The starting design was an 82-residue minibinder whose two helices lay against the small ribosomal subunit protein bS6m from Hypocreomycetidae.

Target sequence: MLYEMIGIVRPGKIAEVKEIALAVGQIILNGGGVVRSIANWGVYDLPNPIVRHQIQHRQGHYFVMRYDASTGVHEEIRSNMRLDPRVVRTGHVKLGDGKLSSLVKYGPVYWKNGSNV

Starting design: DDSLYDRYRKIYRREGKRLAAESYKDSQKNVKEIEKRVDKIKKSGKYDENLEDAEKELNIAKNEFDIAEIMFYIYLSALLLQ

The binder's first helix ran past target Leu100, Val34 and Trp111. Its second laid Ile70, Met71, Ile74 and Tyr75 on a hydrophobic surface including target Leu22, Leu29, Val35 and Ile38, flanked by polar contacts to target Lys18, Gln26 and Asn40.

All structures and effects on binding reported here were computed, not measured. Each round mutated the parent sequence, the best design so far, and only improvements were carried forward.

## Round 1: Y12G, E22N

Binder Tyr12 rested against target Val34, Val109, Tyr110 and Trp111, while Glu22 grazed target Asn113. With Y12G and E22N, the predicted affinity fell. Gly12 scarcely reached the two valines and Asn22 had no lasting partner, so lost side-chain packing was a likely cause.

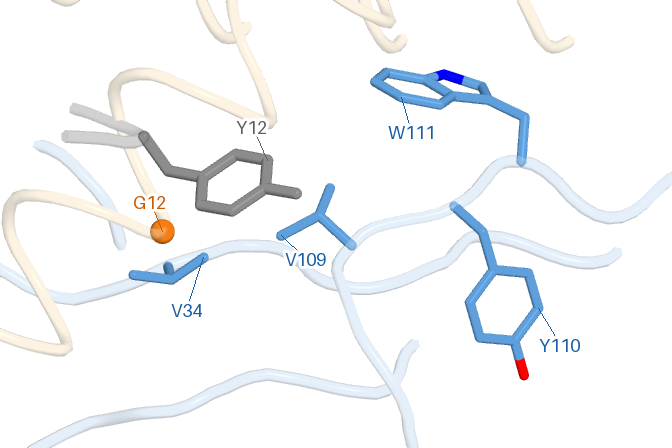
Y12G beside target Val34, Val109, Tyr110 and Trp111, with the old side chain gray, the new residue orange and the target's residues blue. Dashes in these pictures mark polar contacts in a single prediction; the description keeps to bonds found in a majority of the models.

## Round 2: S23R, D26L

Binder Ser23 brushed target Lys112, and Asp26 hydrogen-bonded to target Asn113. Carrying S23R and D26L, the binder was predicted to bind like the parent sequence. Neither new residue engaged the target, suggesting that these contacts were dispensable.

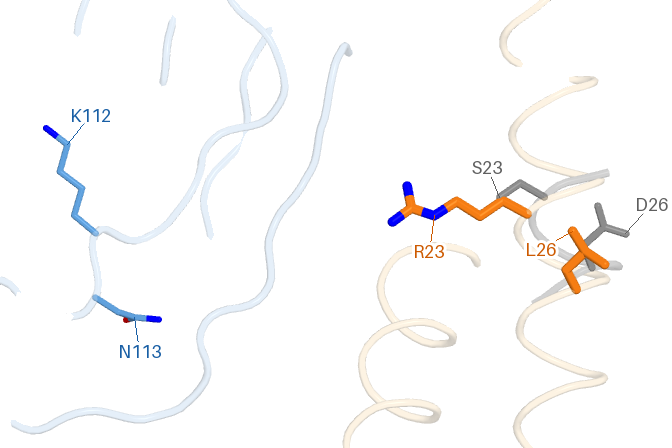
S23R and D26L with target Lys112 and Asn113.

## Round 3: S23D, N63L, I67L

Binder Ser23 lay near target Lys112, Asn63 hydrogen-bonded to target Asn40, and Ile67 covered target Ile38 and Ala39. Due to S23D, N63L and I67L, the modelled interaction was undermined. The binder could not be placed reliably, leaving the cause uncertain, although a leucine side chain cannot form asparagine's hydrogen bond.

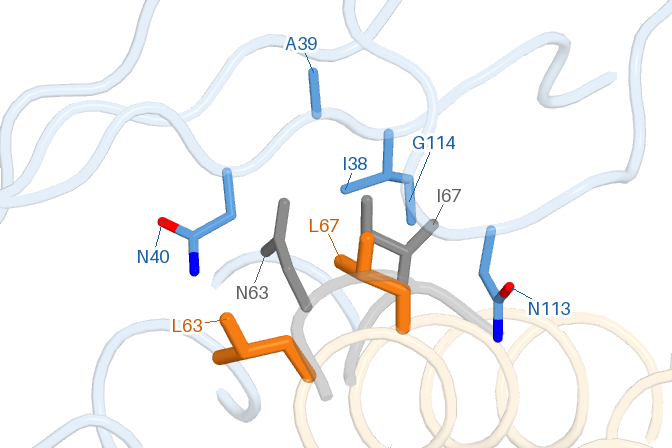
I67L and N63L with target Ile38, Ala39 and Asn40.

## Round 4: Y12F, S23V

Binder Tyr12 lay on target Val34 and residues 109 to 111, with Ser23 beside target Lys112. With Y12F and S23V, the computed affinity stayed about where it was. Phe12 kept only the valines, but Val23 met target Trp111 and binder Tyr8 hydrogen-bonded to the target's Val109 backbone, perhaps compensating.

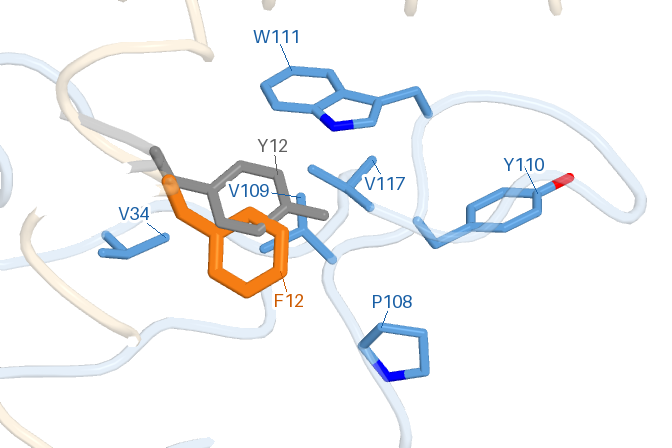
Y12F with target Val34, Val109, Tyr110 and Trp111.

## Round 5: G16A, E69I

Binder Gly16 just reached target Trp111, and Glu69 formed a salt bridge with target Lys18. Carrying G16A and E69I, the binder was expected to bind worse than the parent sequence. No dependable structure emerged, but removing a charge partner of the lysine may have contributed.

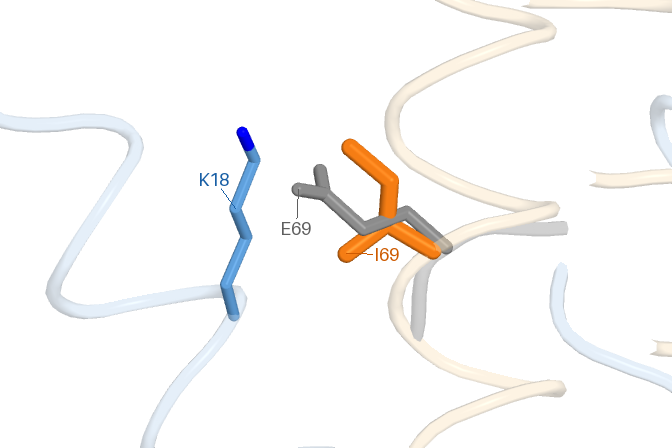
E69I with target Lys18.

## Round 6: Y12E, L80N

Binder Tyr12 spanned target Val34 and residues 109 to 111, whereas Leu80 had no regular partner. Due to Y12E and L80N, the predicted interaction was reinforced, and both were retained. Glu12 still touched target Val34 and Val109 and added a salt bridge to target Arg36, while Asn80 remained free. Binder Tyr5 also gained packing against target Gly98 and Lys99, and Tyr8 against target Leu103. The charge pair was a plausible reason, though neither mutation was tested alone.

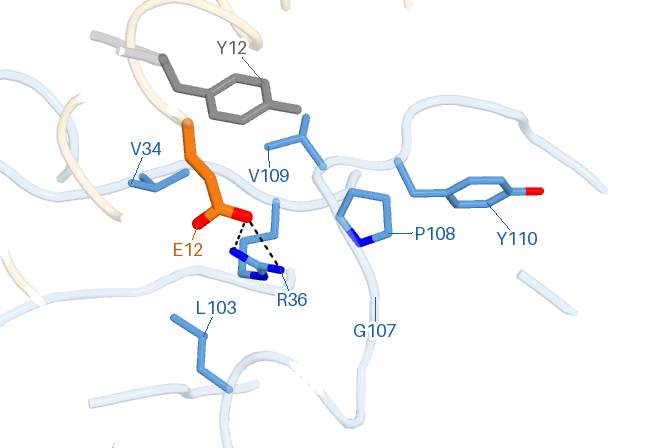
Y12E with target Val34, Arg36 and Val109.

## Round 7: R9H, N63Q, M71N

Binder Arg9 hydrogen-bonded to the target's Gly32 backbone and Asn63 to target Asn40, while Met71 covered target Val35, Ile38 and Trp111. With R9H, N63Q and M71N, the predicted affinity fell sharply. The complex was too uncertain to interpret, though disturbed hydrogen bonds and an amide on a hydrophobic patch could each have been costly.

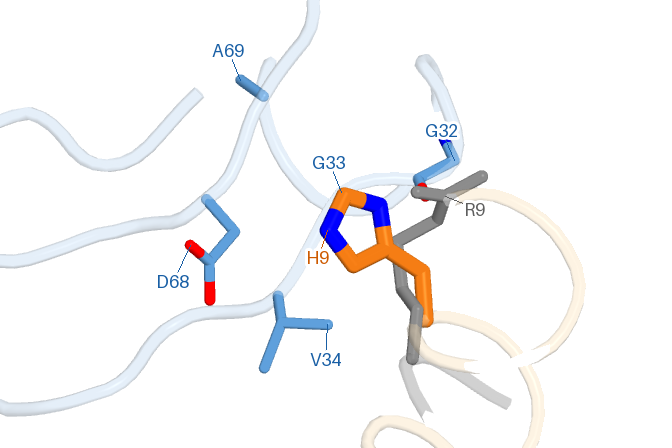
R9H with target Gly32, Gly33 and Val34.

## Round 8: Y5N, E12R

Binder Tyr5 hydrogen-bonded to target Asp68 and nestled against target Gly98, Lys99, Leu100 and Leu103; Glu12 paired with target Arg36. Carrying Y5N and E12R, the binder was modelled as binding worse than the parent sequence. Asn5 made only glancing contacts, and Arg12 touched target Val34 and Pro108 without a salt bridge. Both the missing ring and a like charge near Arg36 may have mattered.

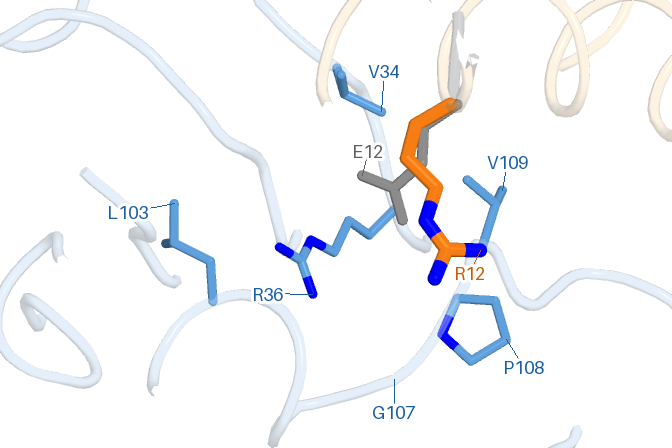
E12R with target Val34, Arg36 and Pro108.

## Round 9: S23D, I70V

Binder Ser23 skimmed target Trp111, and Ile70 sat against target Lys18 and Ala21. Due to S23D and I70V, the computed interaction was strengthened, giving a new parent sequence. Val70 kept both partners, Asp23 lightly touched target Trp111 and Lys112, and binder Tyr75 regained a hydrogen bond to the target's Val35 backbone, lost in round 6. A smaller side chain may have let the helix settle, or the acid may have suited the nearby lysine.

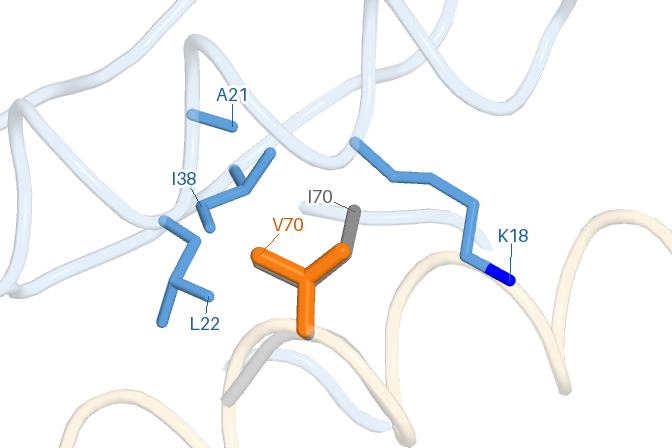
I70V with target Lys18, Ala21, Leu22 and Ile38.

## Round 10: E64H, L76K

Binder Glu64 grazed target Asn113, and Leu76 made no persistent contact. With E64H and L76K, the predicted affinity rose, and both were kept. Neither new residue on the second helix engaged the target, so the contacts did not explain the gain.

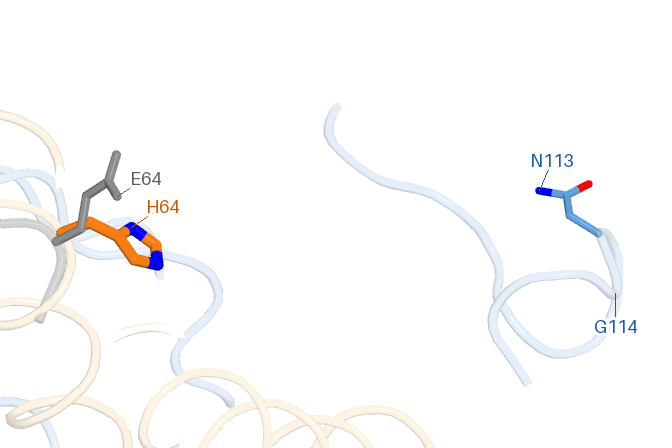
E64H with target Asn113 and Gly114.

## Round 11: D2E, H64E

Binder Asp2 and His64, one on each helix, lacked stable target partners. Carrying D2E and H64E, the binder was expected to bind much like the parent sequence. Both glutamates were also unengaged, hinting that His64 had not been essential to the preceding gain.

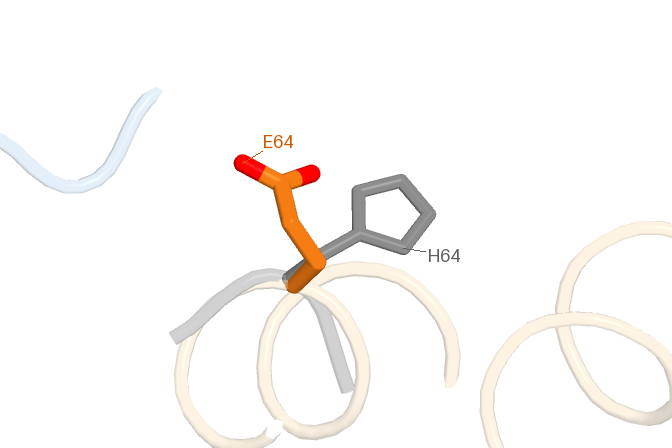
H64E, with no target residue close enough to draw.

## Round 12: D2E, K17R

Binder Asp2 and Lys17 lay on the first helix without consistently touching the target. Under D2E and K17R, the modelled interaction was essentially undisturbed. Both mutations preserved charge and added no contacts, and the loss of binder Arg13's hydrogen bond to the target's Gly33 backbone appeared tolerable.

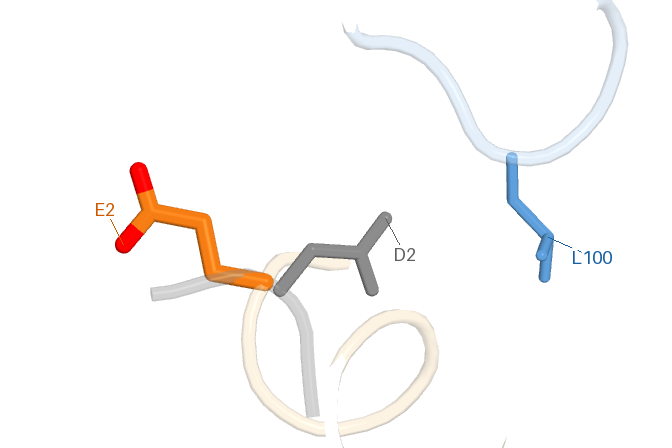
D2E with target Leu100.

## Round 13: K17R, E49D, F65Y

Binder Lys17, like Glu49 and Phe65 on the second helix, had no lasting target contact. With K17R, E49D and F65Y, the computed affinity held roughly level, probably because these conservative replacements also stayed outside the interface.

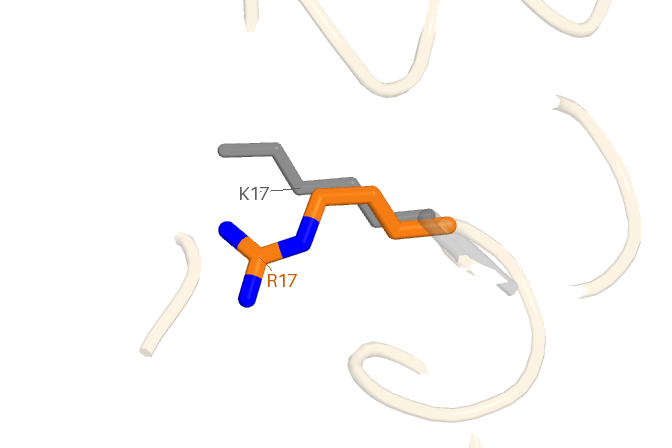
K17R, with no target residue near enough to show.

## Round 14: D1S, F65Y, I67V

Binder Ile67 leaned on target Ile38 and Asn40, while Asp1 and Phe65 were unengaged. Carrying D1S, F65Y and I67V, the binder was predicted to bind better than the parent sequence, which it replaced. Val67 kept both partners, Ser1 and Tyr65 found none, and binder Tyr8 gained contact with target Val104. F65Y had brought no evident benefit in round 13, so the valine's fit or the altered terminus seemed likelier causes.

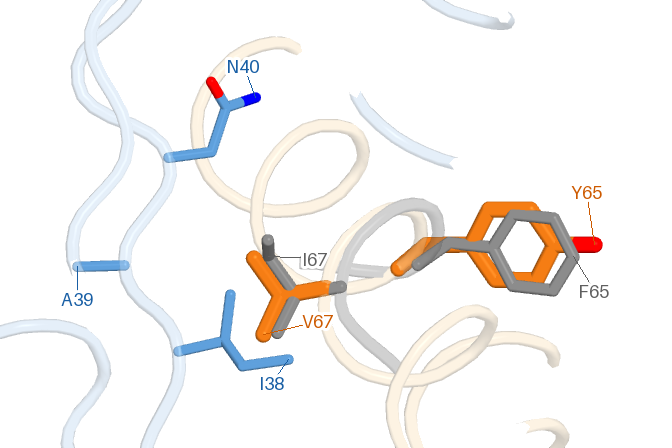
I67V and F65Y with target Ile38, Ala39 and Asn40.

## Round 15: Y5N, Y75W

Binder Tyr5 hydrogen-bonded to target Asp68 and the Met1 backbone; Tyr75 covered target Leu29 and Val35 and bonded to the latter's backbone. Due to Y5N and Y75W, the predicted interaction was severely undermined. The binder shifted, Asn5 only brushed target Arg36 and Asp68, and Trp75 kept just Leu29. Binder Tyr8 also left target Leu103 and Val104, suggesting that both helices had lost anchorage.

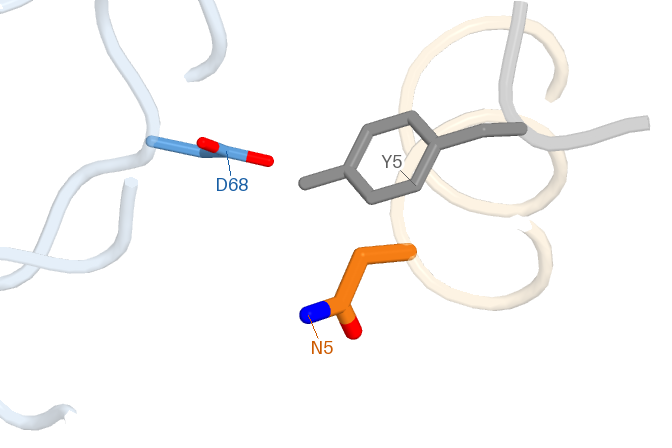
Y5N with target Asp68, the old binder superposed on the new pose.

## Round 16: N63L, D66A, S77T

Binder Asn63 and Ser77 hydrogen-bonded to target Asn40 and Gln26, respectively, and Asp66 paired with target Lys18. With N63L, D66A and S77T, the expected affinity fell. Thr77 kept its hydrogen bond, but Leu63 bonded to Asn40 only through backbone, and Ala66 lost the salt bridge. These polar losses were the probable cost.

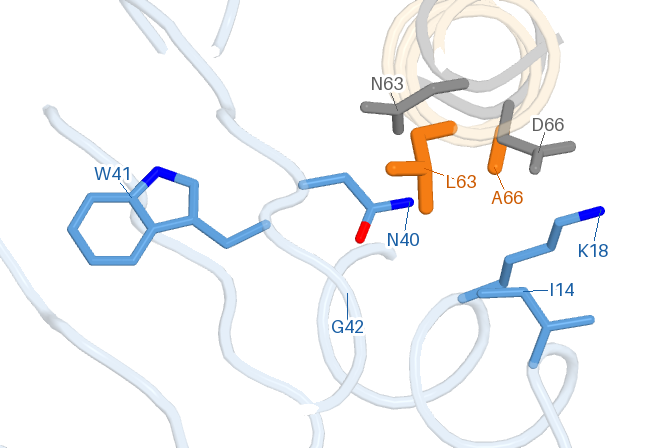
N63L and D66A with target Ile14, Lys18 and Asn40.

## Round 17: Y5K, M71Q

Binder Tyr5 sat among target Met1, Asp68, Leu100 and their neighbours, and Met71 on target Val35 and Ile38. Carrying Y5K and M71Q, the binder was computed to bind worse than the parent sequence. It moved on the target, Lys5 held no contact, and Gln71 retained only Ile38. Binder Tyr8 lost its packing too, consistent with polar replacements suiting these sites poorly.

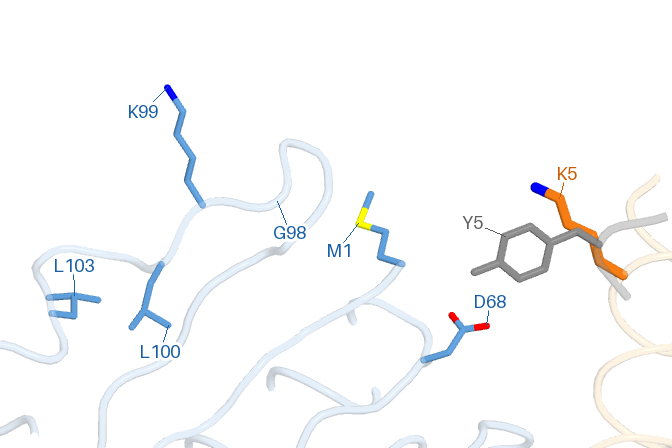
Y5K with target Met1, Asp68, Leu100 and Leu103.

## Round 18: Y5K, N63Q, I74V

Binder Tyr5 bonded to target Met1 and Asp68, Asn63 to target Asn40, and Ile74 lay across target Leu22, Gly25 and Leu29. Due to Y5K, N63Q and I74V, the modelled interaction was greatly weakened. Lys5 reached only target Gly98 and Lys99, and Gln63 hardly met Asn40. Val74 kept its partners, making the other two mutations the likelier causes.

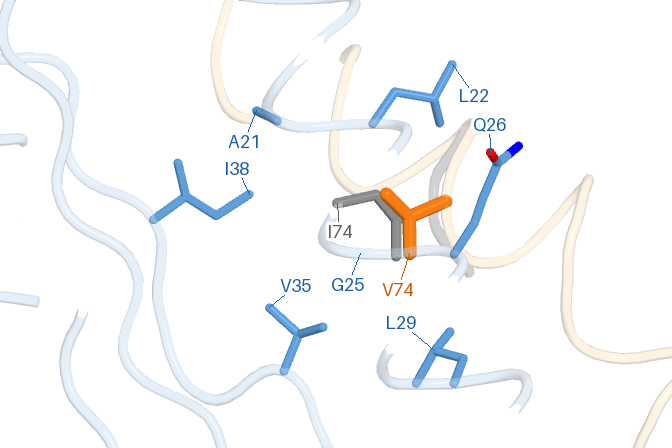
I74V with target Leu22, Gly25 and Leu29.

## The final design

The best design, from round 14, combined D1S, Y12E, S23D, E64H, F65Y, I67V, I70V, L76K and L80N. It had a confidently modelled interface and was predicted to bind far better than the start.

Final design: SDSLYDRYRKIERREGKRLAAEDYKDSQKNVKEIEKRVDKIKKSGKYDENLEDAEKELNIAKNHYDVAEVMFYIYKSALNLQ

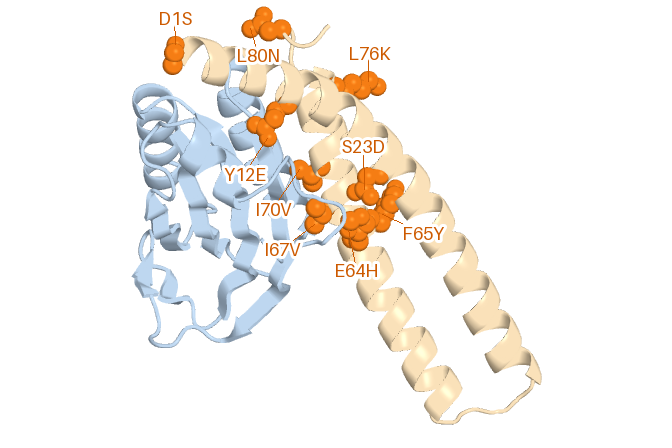
The final complex, with the target pale blue, the binder pale orange and side chains differing from the start as orange spheres.

On the binder's first helix, the predictions favored Tyr5 and Tyr8 against the target's Leu100 region, Arg9 and Arg13 bonding to the target backbone around Gly32, and an acid at position 12 facing target Arg36. On the second, they favored a hydrophobic face of Met71, Ile74 and Tyr75 with compact valines at 67 and 70. Around it, binder Asn63 and Ser77 supplied hydrogen bonds to target Asn40 and Gln26, and Asp66 and Glu69 supplied negative charge for target Lys18.

The predictions disfavored designs that replaced binder Tyr5 or Asn63, put glycine or arginine at 12, removed either acid facing target Lys18, made position 71 polar or enlarged Tyr75. Because mutations always came in groups, each of these preferences remained an inference.